Designing a minibinder against the DUF4188 domain-containing protein

The target was the DUF4188 domain-containing protein: MAKIEAGRFAGTMEGEFVVFVIGMRINNLLAVNKWLPVSRAMPRMLQELFRQPELGLLHAELFMNLADRNVMTLQYWRSYYQLHAYAHARDKEHLPAWAAFNKAARGNTAVGVYHESYLQKPGSYETVYVNMPQFGLAKAGAMVPAVGSMKDAAERLRASGVAPGGS

The starting binder was: MLERIKEIIKALSGGDPEVEKLGYRVYEESRKVGFSDEDTELTVKIAAIFYRPERIADKEFNN

This is the structural model for those sequences.
């Protein structure tokens, strides 16, 4: 249930974190044996990660570009090491969703897969949200008013990773 | 299950015969590869949602 937070806010997160974008494009809708295992792995993975926060996922947002048959999640991870460890877990799950993505794309064009990893540290980002529910980094970390000096993007960038007066 | 697949296709296609045809072909491919009833239903739903027939370019603006 989304509550709209009226006004201007910024998101912040203590310390380092990873922004991880991962998605798939269904290039051939009839190749169901190629794309369905990938499509089913993502929700199961996310449910597992939300139930076990010690694995490193802080928050995820799901996006779909219907015109392009592209499904993407924007994920916030505590660390790159945890993200990498989950992708290569050998005891619990055979392969996480992104390993399945790579396998499905091999040797054919029926499924496209992609990911991007951006390692962030204090001072490397700035955010603003106006009349939004708590969203993105503000949900993965914390949401703070973007007032006073925080109205300026350069100040938000310098202040990233530190609450602007103590929370 | 086939009756549920027909209902899903009808609901998601909006009467578009190309979406309907695609939905049934996805159903057939899913049965061929041995998907469960649940996975078959999911493939049909996904295909119907993501099917975007190429829109004919607006010929009035191009001519």
């Amino acid at each position: 249930m989304a509550k709209i937070e009226a006004g201007r806010f910024a998101g912040t997160m203590e310390g380092e974190f990873v922004v991880f974008v991962i998605g798939m494009r269904i290039n051939n809708l009839l190749a169901v044996n190629k794309w369905l295992p990938v499509s089913r792995a993502m929700p199961r993975m996310l449910q597992e990660l939300f139930r076990q926060p010690e694995l490193g996922l802080l928050h995820a947002e799901l996006f779909m570009n219907l015109a392009d048959r592209n499904v993407m999640t924007l994920q916030y991870w505590r660390s790159y090491y945890q993200l990498h460890a989950y992708a290569h877990a050998r005891d619990k799950e055979h392969l996480p969703a992104w390993a399945a993505f790579n396998k499905a794309a091999r040797g054919n064009t029926a499924v496209g897969v992609y990911h991007e990893s951006y390692l962030q540290k204090p001072g490397s980002y700035e955010t603003v949200y106006v009349n939004m529910p708590q969203f993105g980094l503000a949900k993965a970390g914390a949401m703070v008013p973007a007032v006073g000096s925080m109205k300026d993007a350069a100040e938000r960038l310098r202040a990233s990773g530190v609450a602007p007066g103590g929370s | 299950m086939l009756e549920r697949i027909k209902e899903i296709i009808k609901a998601l296609s909006g009467g578009d015969p190309e979406v309907e045809k695609l939905g049934y072909r996805v159903y057939e491919e899913s049965r061929k590869v041995g998907f469960s009833d649940e996975d078959t239903e999911l493939t049909v739903k996904i295909a119907a949602i993501f099917y975007r027939p190429e829109r004919i370019a607006d010929k009035e603006f191009n001519n």

Every structure described here, and every gain, loss or unchanged result, was computed rather than measured.

The first variant changed the binder's L to E at position 42 and T to S at position 43, leaving its predicted hold on the target tighter than the starting design's. Both positions lay in helix 3. E42 still rested against target L36 but replaced leucine's packing against target R40 with a salt bridge, a plausible source of the gain, though not tested alone. The smaller S43 kept target V32 and W35 and let go of L36. Both changes were carried forward.

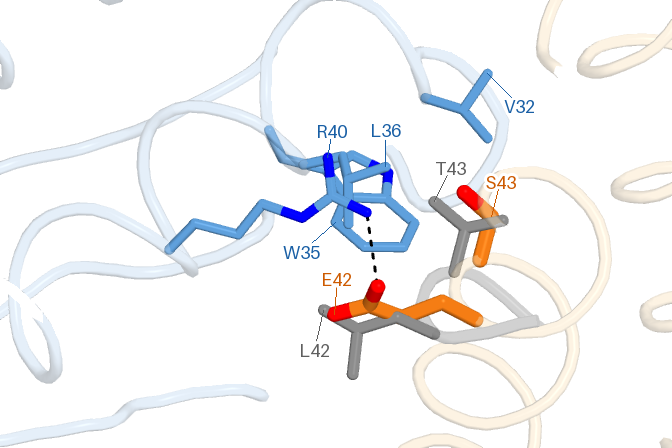
L to E at position 42 and T to S at position 43, with old side chains gray, new ones orange, and target V32, W35, L36 and R40 blue. In every panel, a dashed line is a polar contact in that particular model; the text counts only contacts that most of the models share.

With L to F at position 22 and F to D at position 50, predicted binding trailed far behind the best design so far. Binder L22, in helix 2, had touched target L29, while F50, in helix 3, had nestled against target I26, L66, R69 and V71. The variant could not be placed reliably, but a carboxylate probably suited that largely hydrophobic patch poorly.

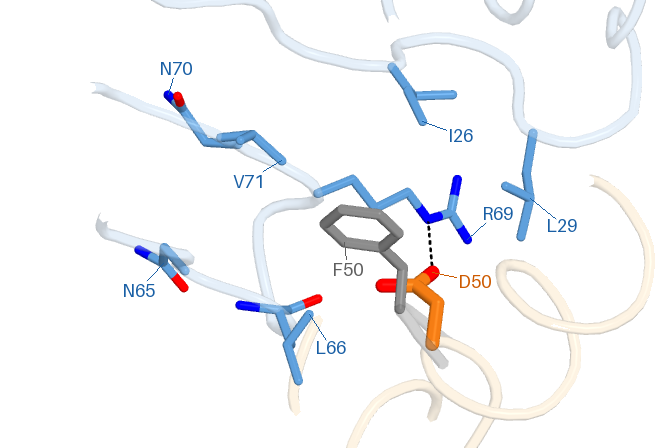
F to D at position 50, with target I26, L66, R69 and V71.

Next came V to F at position 33, E to I at position 42 and F to V at position 50. Together they badly hurt modelled binding. Binder F33, in helix 2, still met target N33, but I42 lost the salt bridge, and the short V50 reached only target L29 and R69. Binder S43 also came away from target V32 and W35.

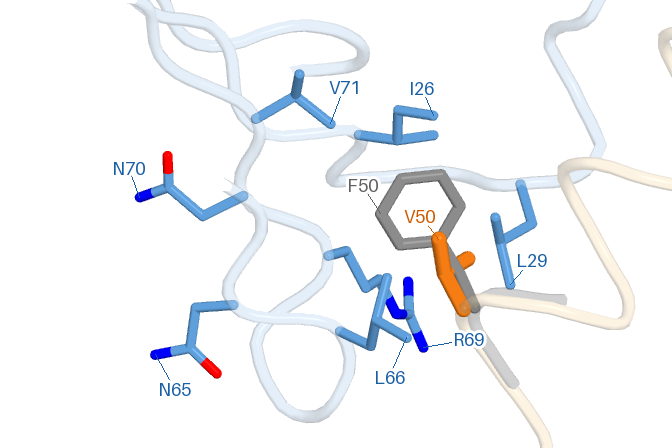
F to V at position 50, with target I26, L29, L66 and R69.

When the binder took on L to E at position 22 and D to T at position 39, its expected engagement was severely impaired. No dependable pose emerged. Threonine could not replace the salt bridge from binder D39, in helix 3, to target R40, and glutamate put a charge where leucine had met target L29; either might have mattered.

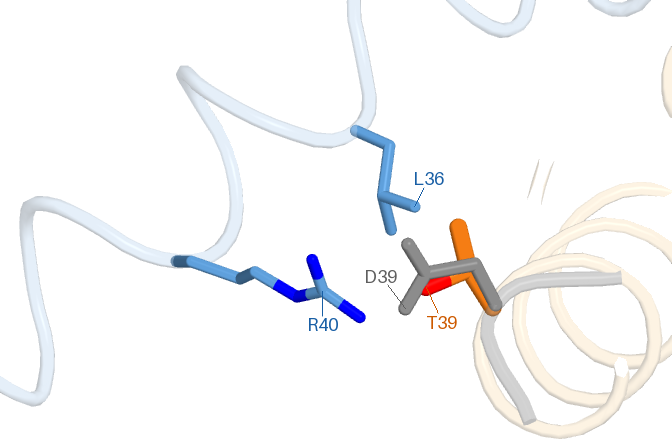
D to T at position 39, laid onto the earlier design's pose, with target L36 and R40.

Changing E to I at position 29 and E to F at position 42 left the predicted hold much looser. Binder E29, in helix 2, had only grazed target L30 and V32, whereas E42 had paired with target R40. Losing that pairing seemed the likelier cause, though the modelled complex was too uncertain to show it.

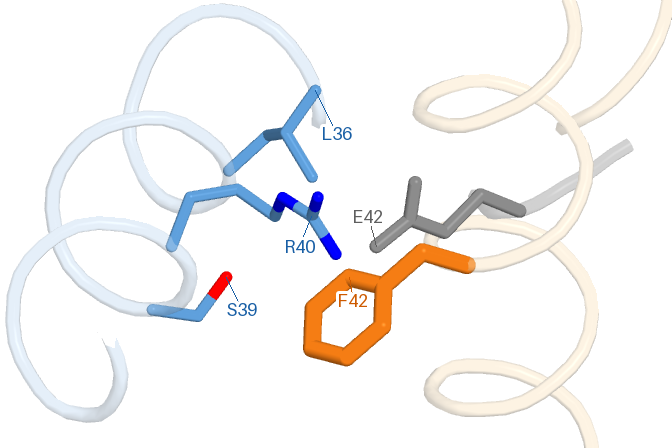
E to F at position 42, with target L36, S39 and R40.

With E to Q at position 42 and F to A at position 50, computed binding fell far short of the best design so far. The binder's neutral Q42 made no lasting contact, A50 touched only target L29, and S43 lost target W35. Helix 3 seemed to have given up both a charged and a hydrophobic anchor.

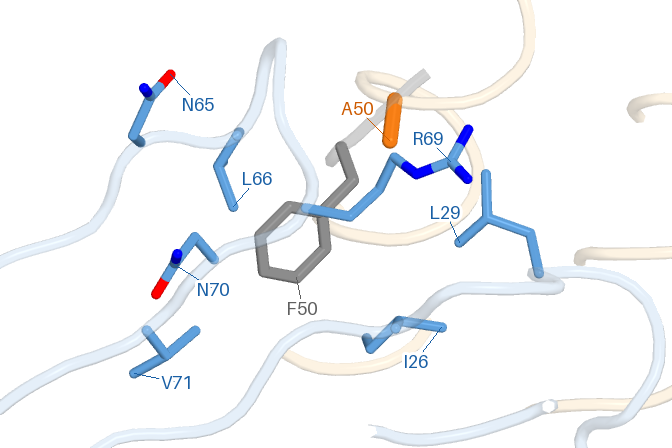
F to A at position 50, with target I26, L29, L66 and R69.

Another variant combined E to Q at position 42, S to A at position 43 and E to K at position 54. This hurt predicted binding. All three side chains kept their packing partners, but the salt bridges from binder E42 to target R40 and from binder E54, further along helix 3, to target R69 were gone. That pointed to charge, especially with a lysine now near an arginine.

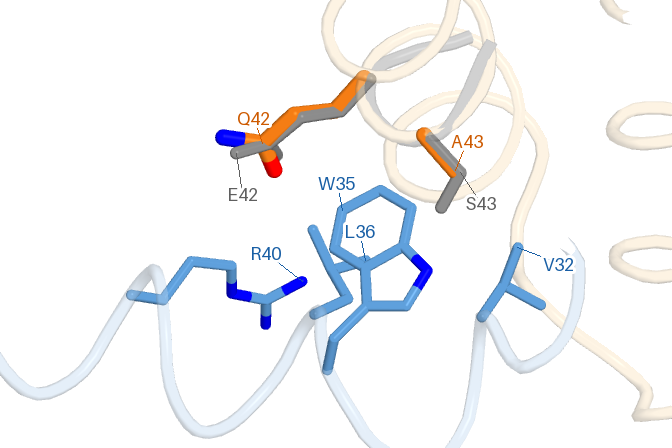
E to Q at position 42 and S to A at position 43, with target V32, W35, L36 and R40.

Given D to F at position 39 and S to R at position 43, the binder's expected engagement was impaired. F39 leaned on target R40 without a salt bridge, and R43 met target L36 instead of V32 and W35. The whole binder shifted, perhaps to make room for the long arginine, and helix 2 traded contacts with target L30 and N33 for V32 and W35.

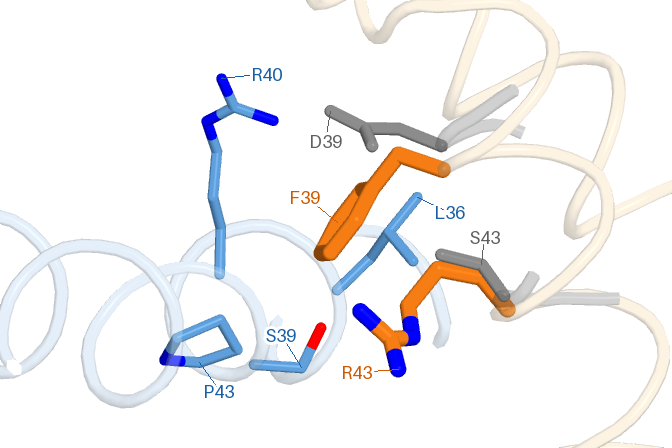
D to F at position 39 and S to R at position 43, the old binder laid onto the new pose, with target L36, S39, R40 and P43.

Changing E to D at position 42 and E to F at position 54 greatly loosened the modelled hold. The shorter D42 still paired with target R40 but no longer reached L36, while F54 stayed on target A67 without the salt bridge to R69. Either loss might have been responsible; an acid at position 42 was evidently not enough by itself.

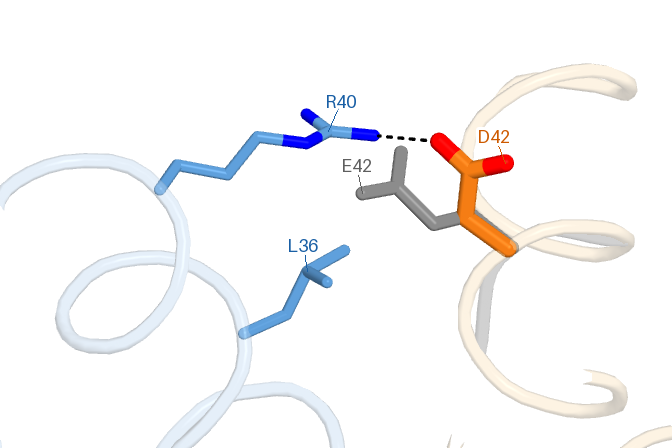
E to D at position 42, with target L36 and R40.

With R to I at position 25 and F to W at position 50, predicted binding lagged far behind the best design so far. Binder R25, in helix 2, had rested on target L30. Tryptophan may have been too bulky for the space phenylalanine filled, but without a trustworthy pose that remained a guess.

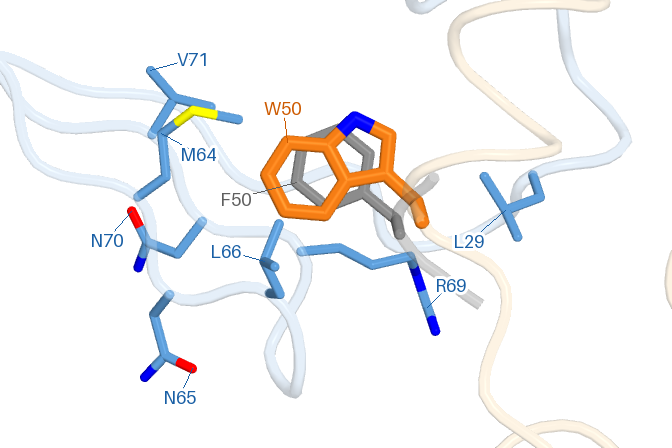
F to W at position 50, with target M64, L66, R69 and V71.

Then there were E to V at position 29 and F to V at position 50. They did serious harm to computed binding. V29 brushed target L30 and V32 just as glutamate had, while V50 kept target R69 and gained L29 but lost I26, L66 and V71. The missing ring was the likelier culprit, suggesting that hydrophobicity without reach was insufficient.

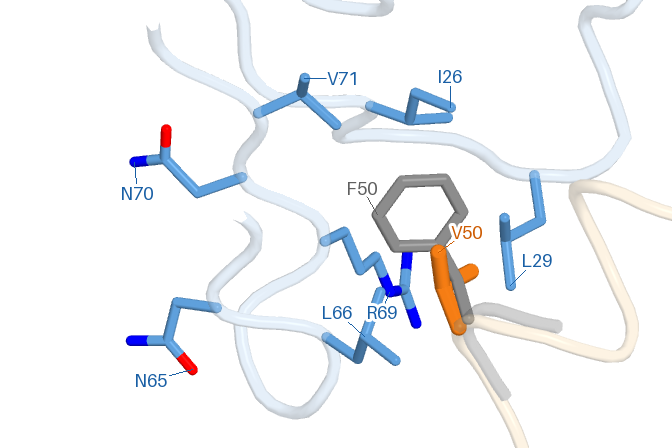
F to V at position 50, with target I26, L29, L66, R69 and V71.

When the binder took on M to F at position 1, S to D at position 36 and P to A at position 53, its expected engagement was enhanced. The contacts did not explain why. Loop positions 1 and 36 had no persistent partner before or after, and A53 lay against target L66 as proline had. Removing a proline might have steadied helix 3, but no change was tested alone. All three were carried forward.

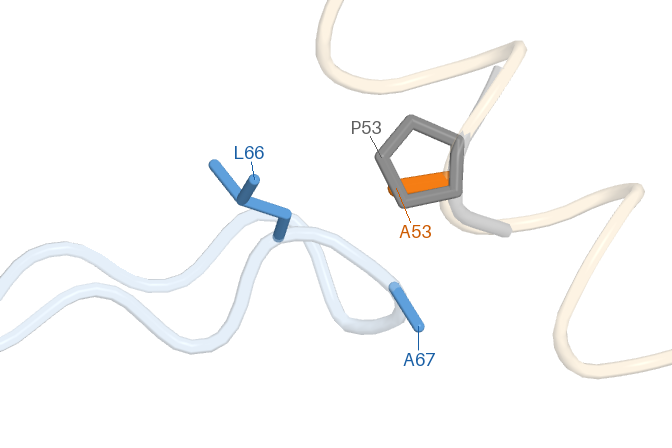
P to A at position 53, with target L66 and A67.

Changing V to L at position 26 and A to I at position 57 left the predicted hold looser than that of this updated design. Both larger side chains made firmer contacts, L26 in helix 2 with target L30 and I57 in helix 3 with target A67. Binder A47 also gained target W35, while I49 lost target L66. The added bulk may have disturbed the fit, though the contacts gave no clear cause.

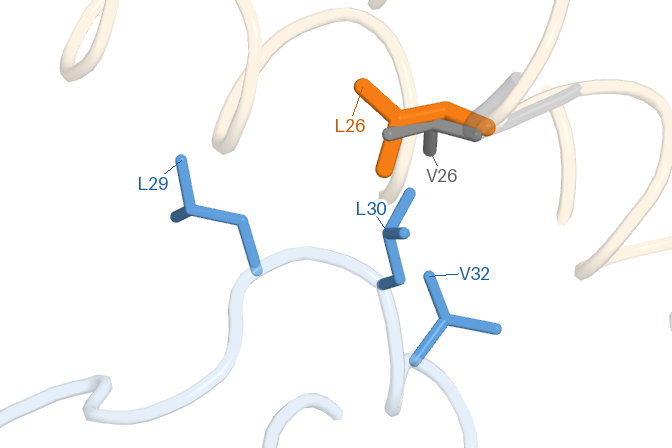
V to L at position 26, with target L29, L30 and V32.

With L to M at position 22, F to I at position 50 and Y to M at position 51, modelled binding trailed the best design so far. I50 kept target R69 but lost I26 and L66, and M51, in helix 3, gave up tyrosine's contact with target L29. Binder M22 and I50 both picked up L29, which apparently did not make up for the two aromatic rings.

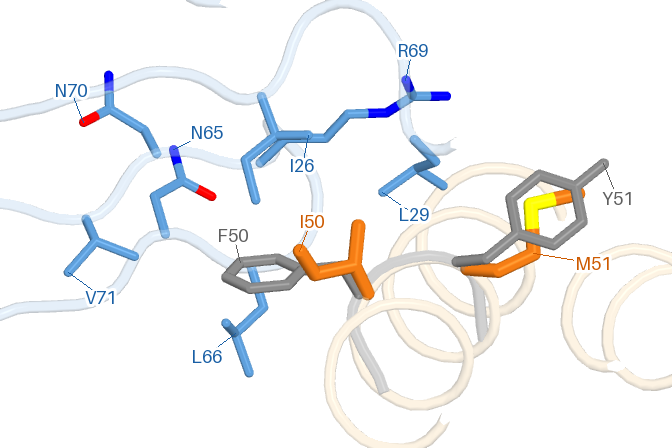
F to I at position 50 and Y to M at position 51, with target I26, L29, L66 and R69.

The next variant brought E to M at position 29, Y to A at position 51 and R to H at position 55. It badly hurt predicted binding, and no convincing complex formed. In the best design so far, binder E29 lay against target L30 and Y51 against target L29, while R55, in helix 3, had no regular partner. Lost cover over those loop leucines was one possible reason.

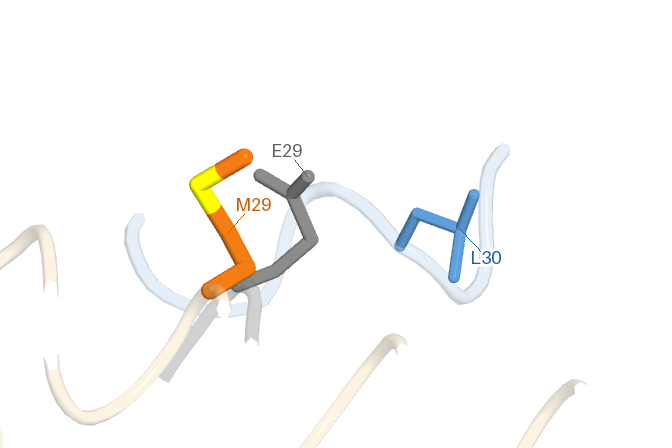
E to M at position 29, laid onto the earlier design's pose, with target L30.

Given E to K at position 29 and Y to A at position 51, the binder was expected to engage less well. K29 only skimmed target L30, V32 and N33, and A51 scarcely reached target L29. Although binder L22 gained contact with L30, the result again suggested that positions 29 and 51 helped cover that loop.

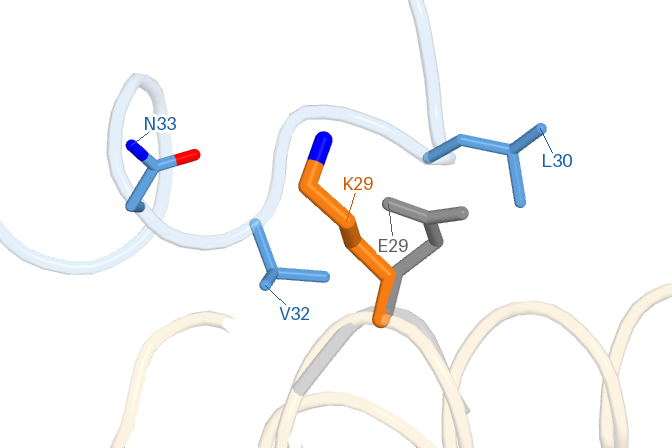
E to K at position 29, with target L30, V32 and N33.

Changing Y to M at position 24, E to K at position 28 and I to T at position 49 left the computed hold about as it was. Positions 24 and 28, in helix 2, made no sustained contact either way. T49, in helix 3, dropped isoleucine's contact with target L66, which therefore seemed dispensable. The changes were not kept.

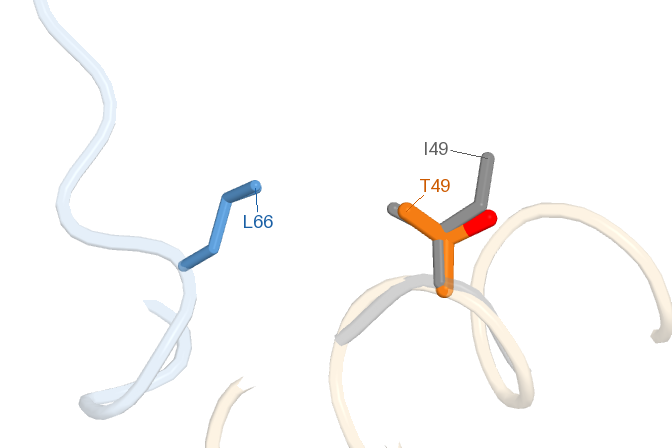
I to T at position 49, with target L66.

With R to V at position 25, I to L at position 46 and F to D at position 50, predicted binding fell far below the best design so far. Binder R25 had met target L30, and I46, in helix 3, target W35. The new pose was unreliable, and aspartate in the hydrophobic patch was again suspect, so little could be said about the other two changes.

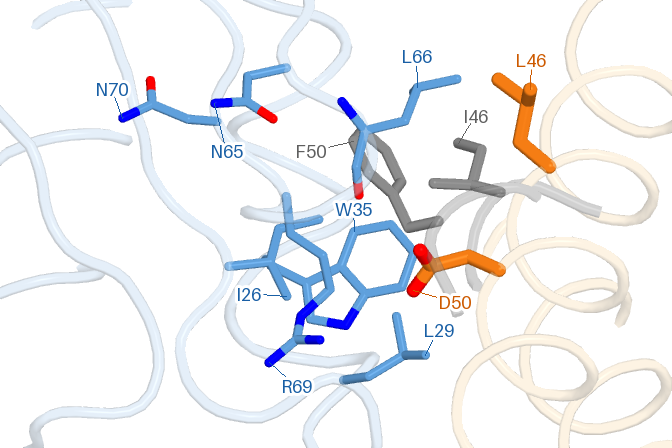
I to L at position 46 and F to D at position 50, with target I26, W35, L66 and R69.

Then came E to Q at position 20 and I to T at position 56. They made little difference to modelled binding and were not kept. Neither position, in helices 2 and 3 respectively, held on to the target before or after.

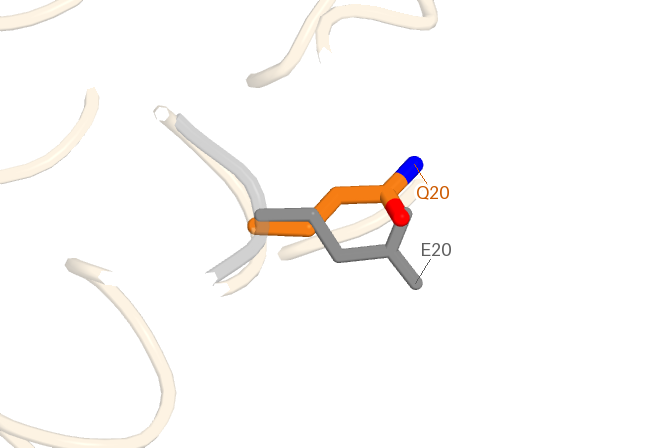
E to Q at position 20, with no target residue near enough to be drawn.

The best design overall carried F1, D36, E42, S43 and A53, and was predicted to bind far better than the start. Its sequence was: FLERIKEIIKALSGGDPEVEKLGYRVYEESRKVGFDDEDTEESVKIAAIFYRAERIADKEFNN

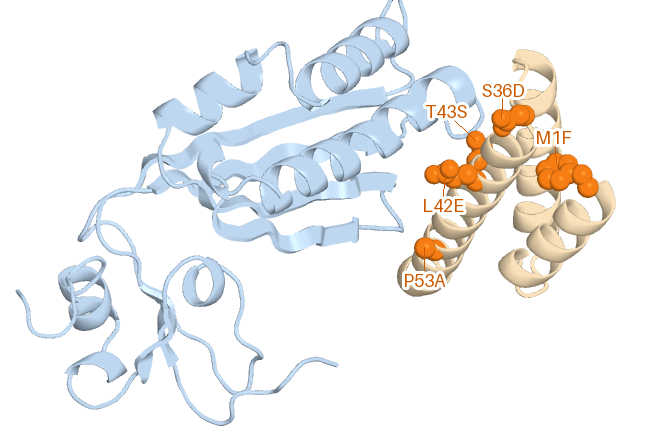
The whole final complex, with the target pale blue, the binder pale orange and the side chains that differ from the start as orange spheres.

The predictions favored a binder whose helix 3 combined hydrophobic packing with acids facing the target's arginines: D39 and E42 for target R40, and E54 for target R69. At position 42, glutamate offered both the charge and the length to lie along target L36. Phenylalanine was preferred at position 50, against target I26, L66 and R69; every variant that replaced it did worse, though always alongside other changes. A small residue at position 43 suited target V32 and W35, and tyrosine at position 51 suited target L29. Binder F35 and I46 added hydrophobic packing on the target helix, R25 and E29 covered target L30, and A53 met target L66.

The predictions went against variants that neutralized or reversed those acids, put a smaller, charged or larger side chain at position 50, removed the ring at position 51, or added bulk at position 43 or at 26 and 57 together. They tolerated the substitutions tried at positions 20, 24, 28, 49 and 56.